# A nanobody against a Pseudomonas DUF1795 protein

The target is a DUF1795 domain-containing protein from Pseudomonas.

Target sequence: MSDNDRLKSRITFKSSEFFTFPETDEHYRATVKLTPSRLIRVTLSDFKASFTTQQVYEIATGLINAVISSFDHNHSKPDKSKVQSAHDHWTALILRHNPFGSHQTSDLLHVVSTGRNFLMEGALLDPEPMVEFGDGEEPIYEFQIRLDGQYVIMSFGWVSWSLRRSEAQWLAEQLWTAVFLATKPKAQINQERAKGVCAI

Starting nanobody, numbered sequentially along the chain: QVQLVETGGGLVQAGGSLRLSCAASGNTFGIFIMGWFRQAPGKQRELVAAIFSGGTTIYADSVKGRFTISRDNTKGSVYLQMNSLKPEDTAVYYCAALQFNYNYNAETYWGRGTQVTVSS

Predicted complex (target, then binder):
């Protein structure tokens, strides 16, 4: 194994779990992978897409808030200032560094309602699509996270995934972990390269 | 509101071990991640280790292999087992928690910190 292969394995990340289709109890594999290009690949059965660290951070935040909201009996409108506060708290305090800029919020995803009627929606660009898109079609998914009773429904275009709370939480944790690993500060990456620790 | 209380700091010789504990109390629903940060004199506060509510763990490169973070979900407590301690590990260690609330909001809570001193 070359030194570059060892360094690549140190900075890459892959995590998998079996999820269950609620209607049939059949299993399917969910996978989160950090690629060498520092995109985060999500695989749910036959669905495969790659997203930026900021897109994934917003997906992960939406999933965990949906799980929390599934326990709430109330319906309320979101406060945009609190959405920005959540991003700042995560990135400034836990991630140590925010490659999105500490002040960026995604205009692509937004929370429409909270509580038992939780809904987050927008559009996600896949910058490195693994599936063929039609001629002239951009690799953009109409994206949604919503609740249906105890299930968290996550949709990419026409395909929807009914996630149990535990599945949604697991996915959020792996996505957040991939973001953390992908967002090492540039100065730290250069030091690691100089020491032969990191190949990126 | 969430209150975090650290215990277990102290003075130890290089190569020794310490176990830090952090107890969370108050309204703890929605705590997604807990962890440990440290701050040495004249330096910025840095992440040491974190654990998600579902058990996933993250470590700073400088402590990987020497420190182990764990969680007791029934007590809401987080522990940091620190082995093979070095003088460079001398710092005030802070427990932190990130709580997500309804309405797509989050807050971070900090403990008061506990001193760890590693003598050569």
């Amino acid at each position: 194994m070359s030194d570059n292969d060892r360094l690549k394995s140190r900075i890459t990340f892959k995590s998998s779990e079996f999820f269950t289709f609620p209607e049939t109890d059949e299993h399917y594999r969910a996978t989160v992978k950090l690629t060498p290009s520092r995109l985060i690949r999500v695989t749910l059965s036959d669905f495969k897409a790659s997203f930026t660290t900021q897109q994934v951070y917003e997906i992960a935040t939406g999933l965990i808030n949906a799980v929390i909201s599934s326990f709430d009996h109330n319906h309320s409108k979101p406060d945009k200032s609190k959405v920005q506060s959540a991003h700042d708290h995560w990135t400034a305090l836990i991630l140590r560094h925010n490659p999105f800029g500490s002040h960026q919020t995604s205009d692509l995803l937004h929370v429409v309602s909270t509580g038992r009627n939780f809904l987050m929606e927008g559009a996600l660009l896949d910058p490195e699509p693994m599936v063929e898109f039609g001629d002239g079609e951009e690799p953009i998914y109409e994206f949604q996270i919503r609740l249906d009773g105890q299930y968290v429904i996550m949709s990419f275009g026409w395909v929807s995934w009914s996630l149990r709370r535990s599945e949604a939480q697991w996915l959020a944790e792996q996505l957040w972990t991939a973001v953390f690993l992908a967002t090492k500060p540039k100065a730290q990456i250069n030091q690691e390269r100089a020491k032969g620790v990191c190949a990126i | 509101q969430v209150q975090l209380v650290e215990t277990g700091g102290g003075l130890v010789q290089a190569g020794g071990s310490l176990r830090l504990s952090c107890a969370a109390s108050g309204n703890t629903f929605g705590i997604f991640i807990m962890g440990w940060f440290r701050q040495a004199p004249g330096k910025q506060r840095e992440l040491v280790a974190a654990i998600f509510s579902g058990g996933t763990t993250i470590y700073a490169d400088s402590v990987k292999g020497r420190f182990t973070i764990s969680r007791d979900n029934t007590k809401g407590s987080v522990y940091l087992q620190m082995n093979s301690l070095k003088p460079e590990d001398t710092a005030v260690y802070y427990c932190a928690a990130l709580q997500f609330n309804y309405n797509y909001n989050a807050e971070t809570y900090w403990g008061r910190g506990t001193q760890v001193t590693v003598s050569s």

Every structure and binding outcome here is computed, and none has been measured.

## CDR3 and its neighbouring loops

Binding after F100W+Y102F is predicted to be far weaker than at the start. In CDR3, Phe100 packs against the target helix bearing Thr61, Ile64, Asn65 and Ile68, while Tyr102 meets target Ile68 and Asp72. The variant has no reliable pose. An indole may be too broad for position 100, but the changes cannot be separated.

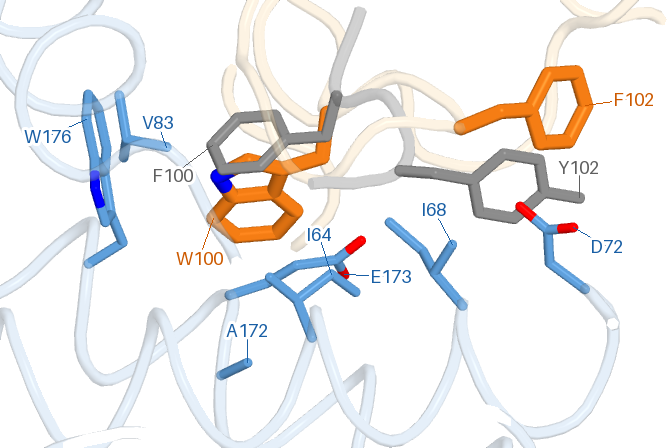
F100W+Y102F with target Ile64, Ile68 and Asp72, showing old side chains in gray, new ones in orange and target residues in blue. Here and below, any dashes link polar atoms that lie close in one sampled model; the description keeps to bonds found in a majority of the models.

Variant F32A+G54Y, modelled against the target, shows a large loss in affinity. Alanine removes the CDR1 ring that covers target Ile64, Glu173 and Trp176. Tyrosine may crowd the CDR2 turn, where the Gly54 backbone hydrogen-bonds to target Glu173. No convincing complex emerges.

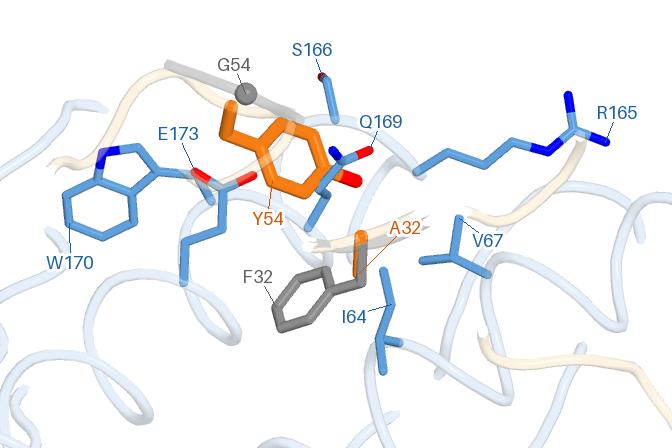
F32A+G54Y laid onto the earlier pose, with target Ile64, Gln169 and Glu173.

T56D+A106V leads to a steep predicted drop in affinity. Thr56 in CDR2 hydrogen-bonds to target Glu173 and Gln174, so aspartate would put one negative charge beside another. In CDR3, valine adds bulk where Ala106 already touches target Ala86. Either could explain why the placement becomes uncertain.

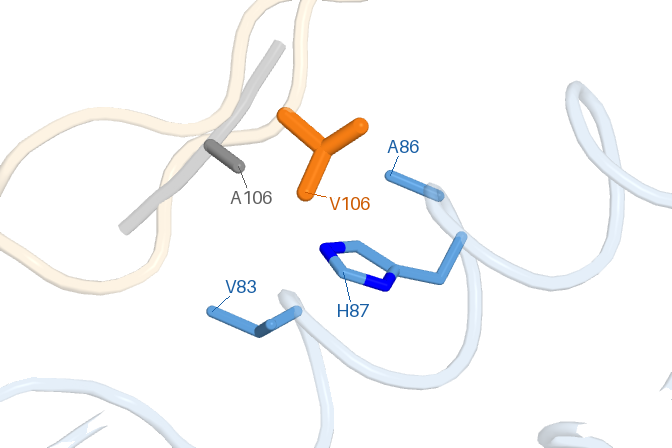
A106V with target Val83, Ala86 and His87.

With G30R+S53Q, the binder's hold is expected to loosen. Arg30 in CDR1 only brushes the target, and Gln53 in CDR2 keeps serine's hydrogen bond to target Gln169. Meanwhile binder Phe29, Leu47 and Ile58 lose their packing on target Ile68, Phe180 and Thr177, respectively. The longer side chains seem to add little while disturbing the fit elsewhere.

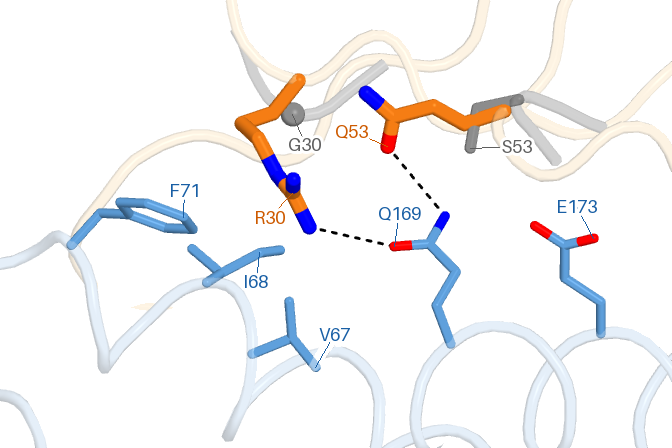
G30R+S53Q with target Ile68, Phe71, Gln169 and Glu173.

## Around the target's Trp90 and Trp176

Binding after L98I+F100R is computed to be much weaker, with no dependable pose. Leu98 in CDR3 rests on target Trp90, and isoleucine moves its branch next to the backbone. Arginine replaces a well-packed ring with a charge that may be costly to bury beside target Ile64 and Ile68.

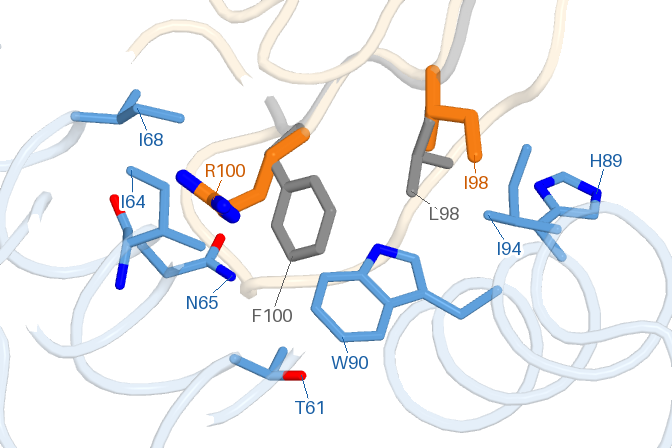
L98I+F100R laid onto the earlier pose, with target Ile64, Ile68 and Trp90.

Variant G55S+L98I also shows a large predicted loss and cannot be placed with confidence. Gly55 in CDR2 only grazes target Glu173, so any cost there may come from restricting the backbone. L98I again reshapes the side chain facing target Trp90, which makes it a suspect, although it is never tested alone.

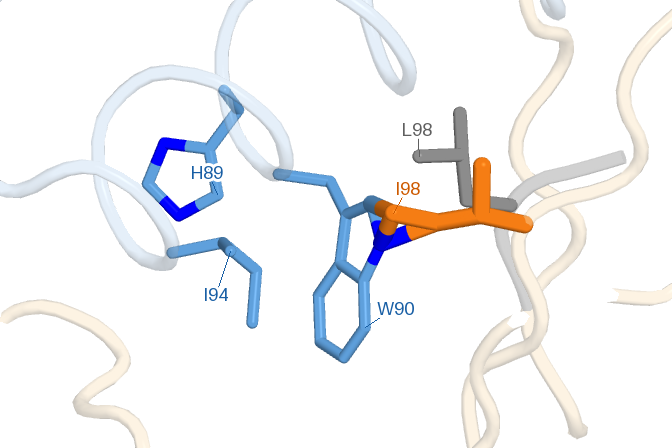
L98I with target His89, Trp90 and Ile94.

I33P+S53T brings a sharp fall in predicted affinity. Ile33 in CDR1 lies against target Trp176, and proline would constrain the backbone and remove an amide hydrogen. Threonine keeps the hydroxyl that Ser53 offers target Gln169 but adds a branch. Without a credible pose, the cause remains open.

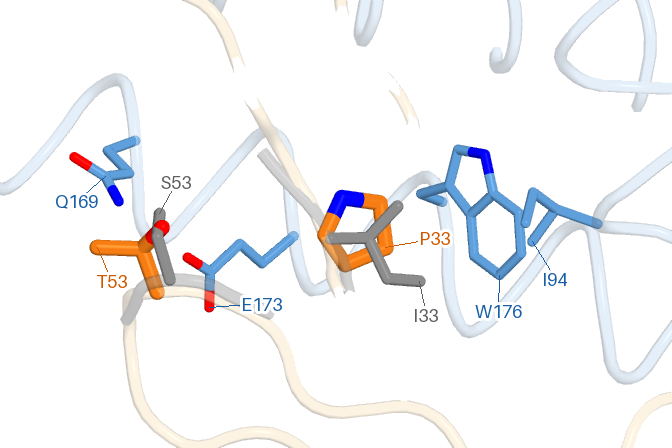
I33P+S53T laid onto the earlier pose, with target Gln169, Glu173 and Trp176.

Given F52Y+N105Q, the modelled hold loosens greatly. Phe52 in CDR2 packs on target Glu173 and Trp176, and Asn105 in CDR3 on target Lys82. Adding a hydroxyl to one and a methylene to the other is modest chemistry, and the contacts do not explain why no reliable pose survives.

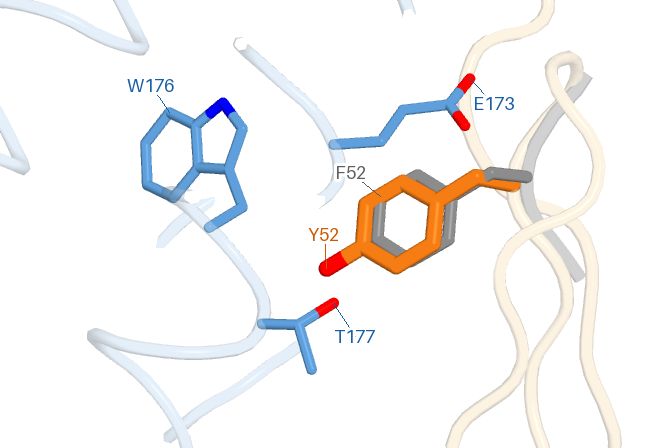
F52Y with target Glu173, Trp176 and Thr177.

Binding after F32Y+G54S is predicted to be far weaker, and the docking is again uncertain. Tyrosine brings a polar group to the ring between target Ile64 and Trp176, while serine restricts the turn beside target Glu173. Even small additions to this pair of binder positions appear poorly tolerated.

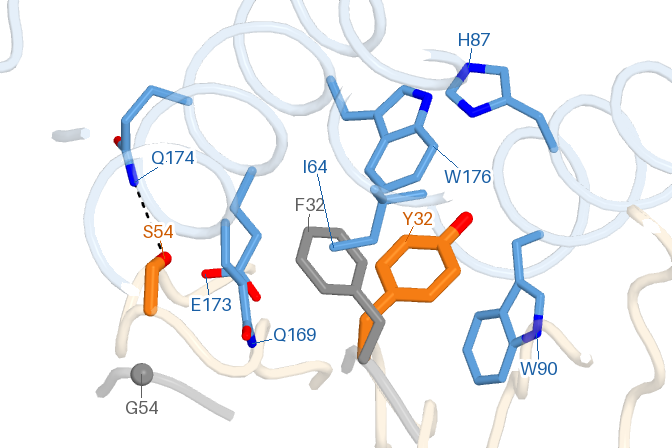
F32Y+G54S with target Ile64, Glu173 and Trp176.

Variant L98V+N105V suffers a large computed loss in affinity and has no trustworthy pose. Valine at binder position 98 may fall short of target Trp90, and like isoleucine it branches early. At 105, it removes a polar amide from beside target Lys82.

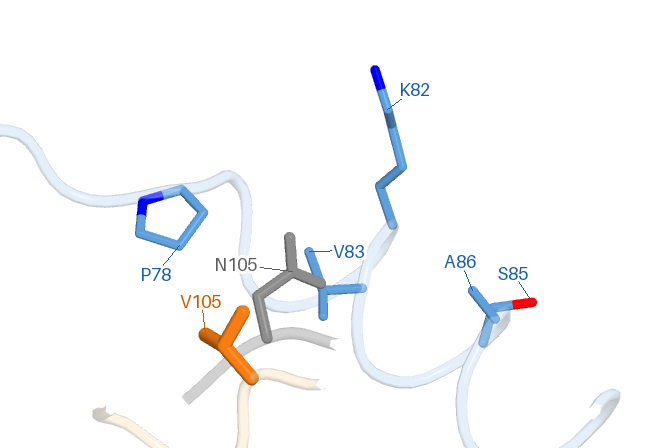
N105V with target Lys82, Val83 and Ala86.

## Along the target's Thr61 to Ser69 helix

F100L+Y102K leads to a large predicted affinity loss. Both CDR3 rings that meet target Ile68 are gone, and the binder finds no convincing position. Lysine could in principle pair with target Asp72, but nothing shows that it does. Leucine stays hydrophobic while giving up the flat face against the helix.

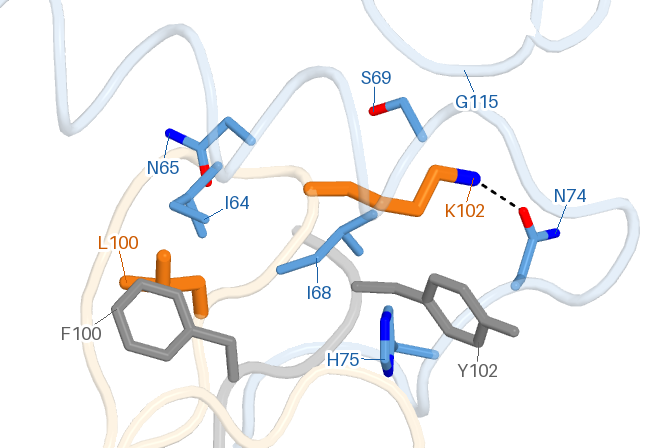
F100L+Y102K with target Ile64, Asn65, Ile68 and Ser69.

With F52N+F100L, the hold is expected to slacken severely. Asparagine removes the CDR2 ring from target Trp176, and leucine again removes the CDR3 ring from target Ile64 and Ile68. No reliable complex remains, plausibly because packing is thinned on both helices at once.

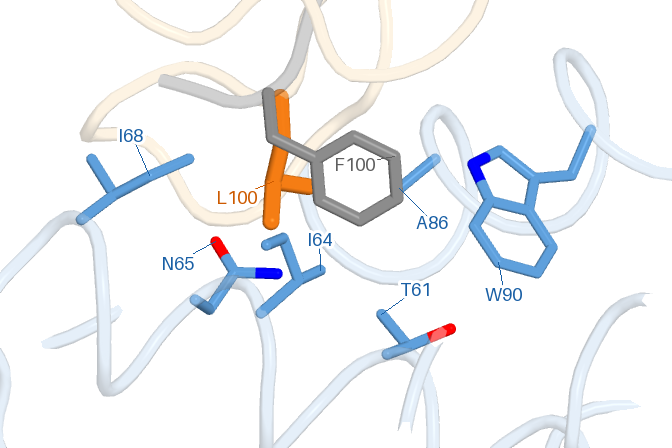
F100L laid onto the earlier pose, with target Thr61, Ile64, Asn65 and Ile68.

Binding after F100Y+Y102G is predicted to be stronger, and this becomes the best design so far. Tyr100 keeps phenylalanine's packing and also reaches target His87, to which it hydrogen-bonds. Gly102 gives up the packing on target Ile68 and Asp72 and only skims the helix.

Binder Phe29 gains contact with target His73, and binder Asn103 with target His75 and the Ser76 backbone. Binder Ile33 loses target Trp176, and binder Tyr104 loses target Phe118. The new hydroxyl may anchor a loop that glycine allows to resettle, but the gain belongs to the pair.

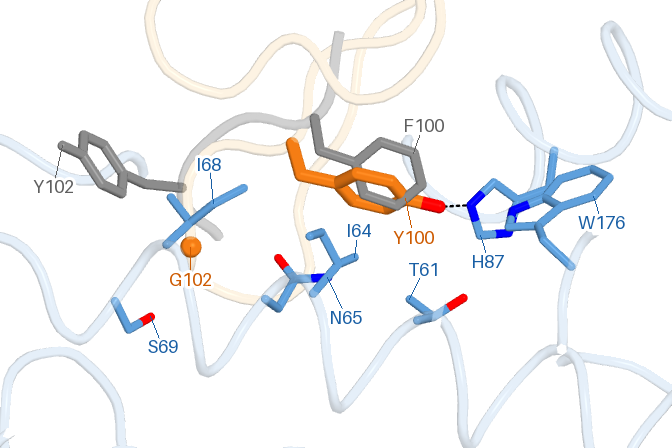
F100Y+Y102G with target Ile64, Asn65, Ile68 and His87.

Variant I58L+G102D, built on that design, shows a large predicted loss and is dropped. The pose shifts: CDR2 position 58 trades target Phe180 for Ile94, and Asp102 finds no lasting partner. Binder Thr56 swaps its packing on target Glu173 for Thr177, while binder Phe29 and Phe32 lose target His73 and Ala172, respectively. Either the altered branching or an unpaired charge in CDR3 could be responsible.

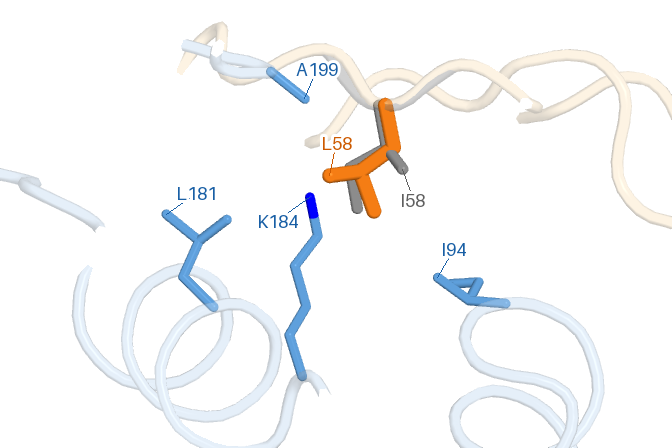
I58L with the old binder laid onto the new pose, beside target Ile94, Leu181 and Lys184.

## The patch around the target's Val83 and Val111

S53G+Y104F, added to F100Y+Y102G, gives a predicted gain in affinity and is carried forward. Gly53 gives up the hydrogen bond to target Gln169, so that bond appears dispensable. Phe104 in CDR3 keeps tyrosine's packing on target Thr61, Val83 and Val111 and its backbone hydrogen bond to target Asn65. It exchanges target Lys80 and Met120 for Gly62, Thr114 and Phe118, while binder Ala106 loses target Val83. Phenylalanine suits this largely nonpolar patch, though a more flexible CDR2 could equally account for the gain.

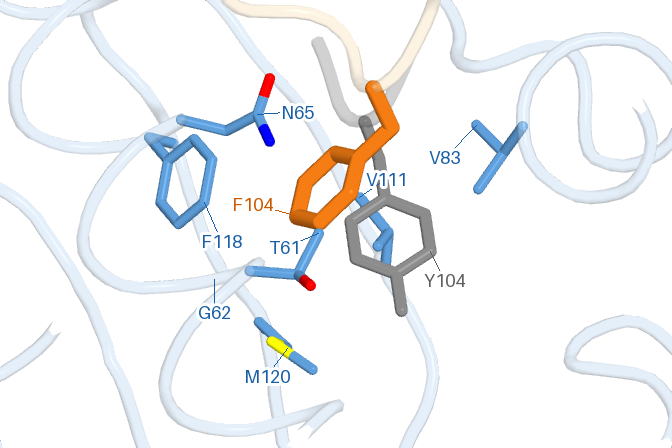
Y104F with target Thr61, Val83, Val111, Phe118 and Met120.

With F104Y+T108S, the predicted hold stays about the same, so the best design so far stands. Tyr104 regains target Met120 and lets go of Gly62, Thr114 and Phe118. Ser108 in CDR3 keeps threonine's hydrogen bond to target Trp90 but loses its packing. Unless the changes offset each other, either ring serves at 104, which hints that S53G mattered in the previous gain.

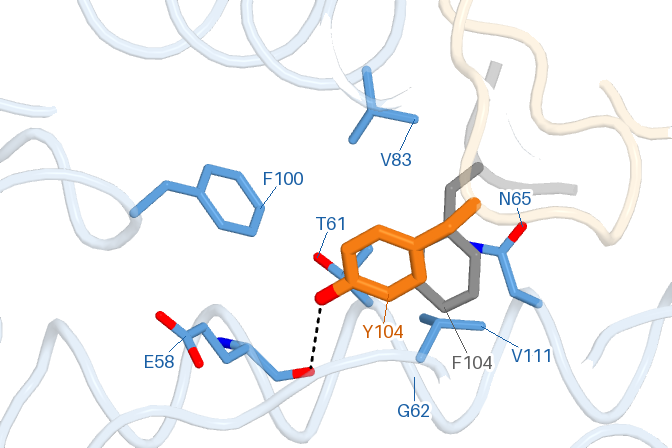
F104Y with target Thr61, Asn65, Val83 and Val111.

## The whole interface

The best design overall carries S53G+F100Y+Y102G+Y104F. It is predicted to bind far better than the start, with moderate confidence in the modelled interface.

Final sequence: QVQLVETGGGLVQAGGSLRLSCAASGNTFGIFIMGWFRQAPGKQRELVAAIFGGGTTIYADSVKGRFTISRDNTKGSVYLQMNSLKPEDTAVYYCAALQYNGNFNAETYWGRGTQVTVSS

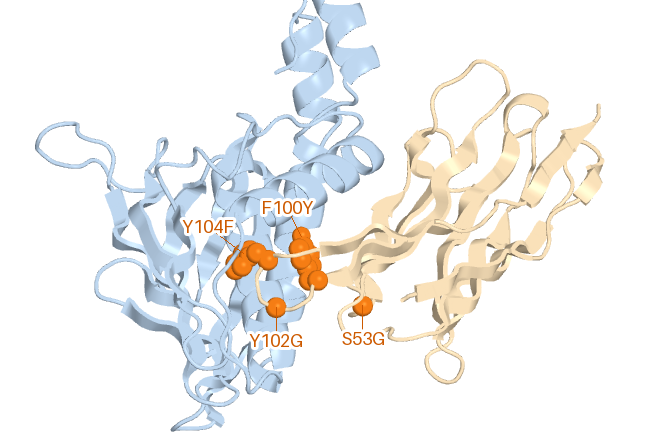
The final complex, with the target pale blue, the binder pale orange and side chains that differ from the start as orange spheres.

The predictions favor broad hydrophobic cover of the target's helices. In CDR3, that means tyrosine at 100, spanning target Ile64 and His87, and phenylalanine or tyrosine at 104, against target Val83 and Val111. Binder Phe32, Ile33 and Phe52 cover target Trp176, and Phe29 meets target Ile68 and Phe71. Binder Leu98 and the framework's Phe37 rest on target Trp90, while Leu47 and Ile58 cover target Phe180.

They also favor glycine at binder positions 53 and 102, the latter letting the backbone hydrogen-bond to target Asn65 and Ser69 in the final model. Gly54 and a neutral, polar Thr56 supply the hydrogen bonds to target Glu173.

Because every change came in a pair, the cautions are tentative. The models argue against tryptophan, leucine or arginine at binder position 100, early branching at 98, charges at 56 or 102, larger residues at 53 to 55, and replacing Phe32 or Phe52.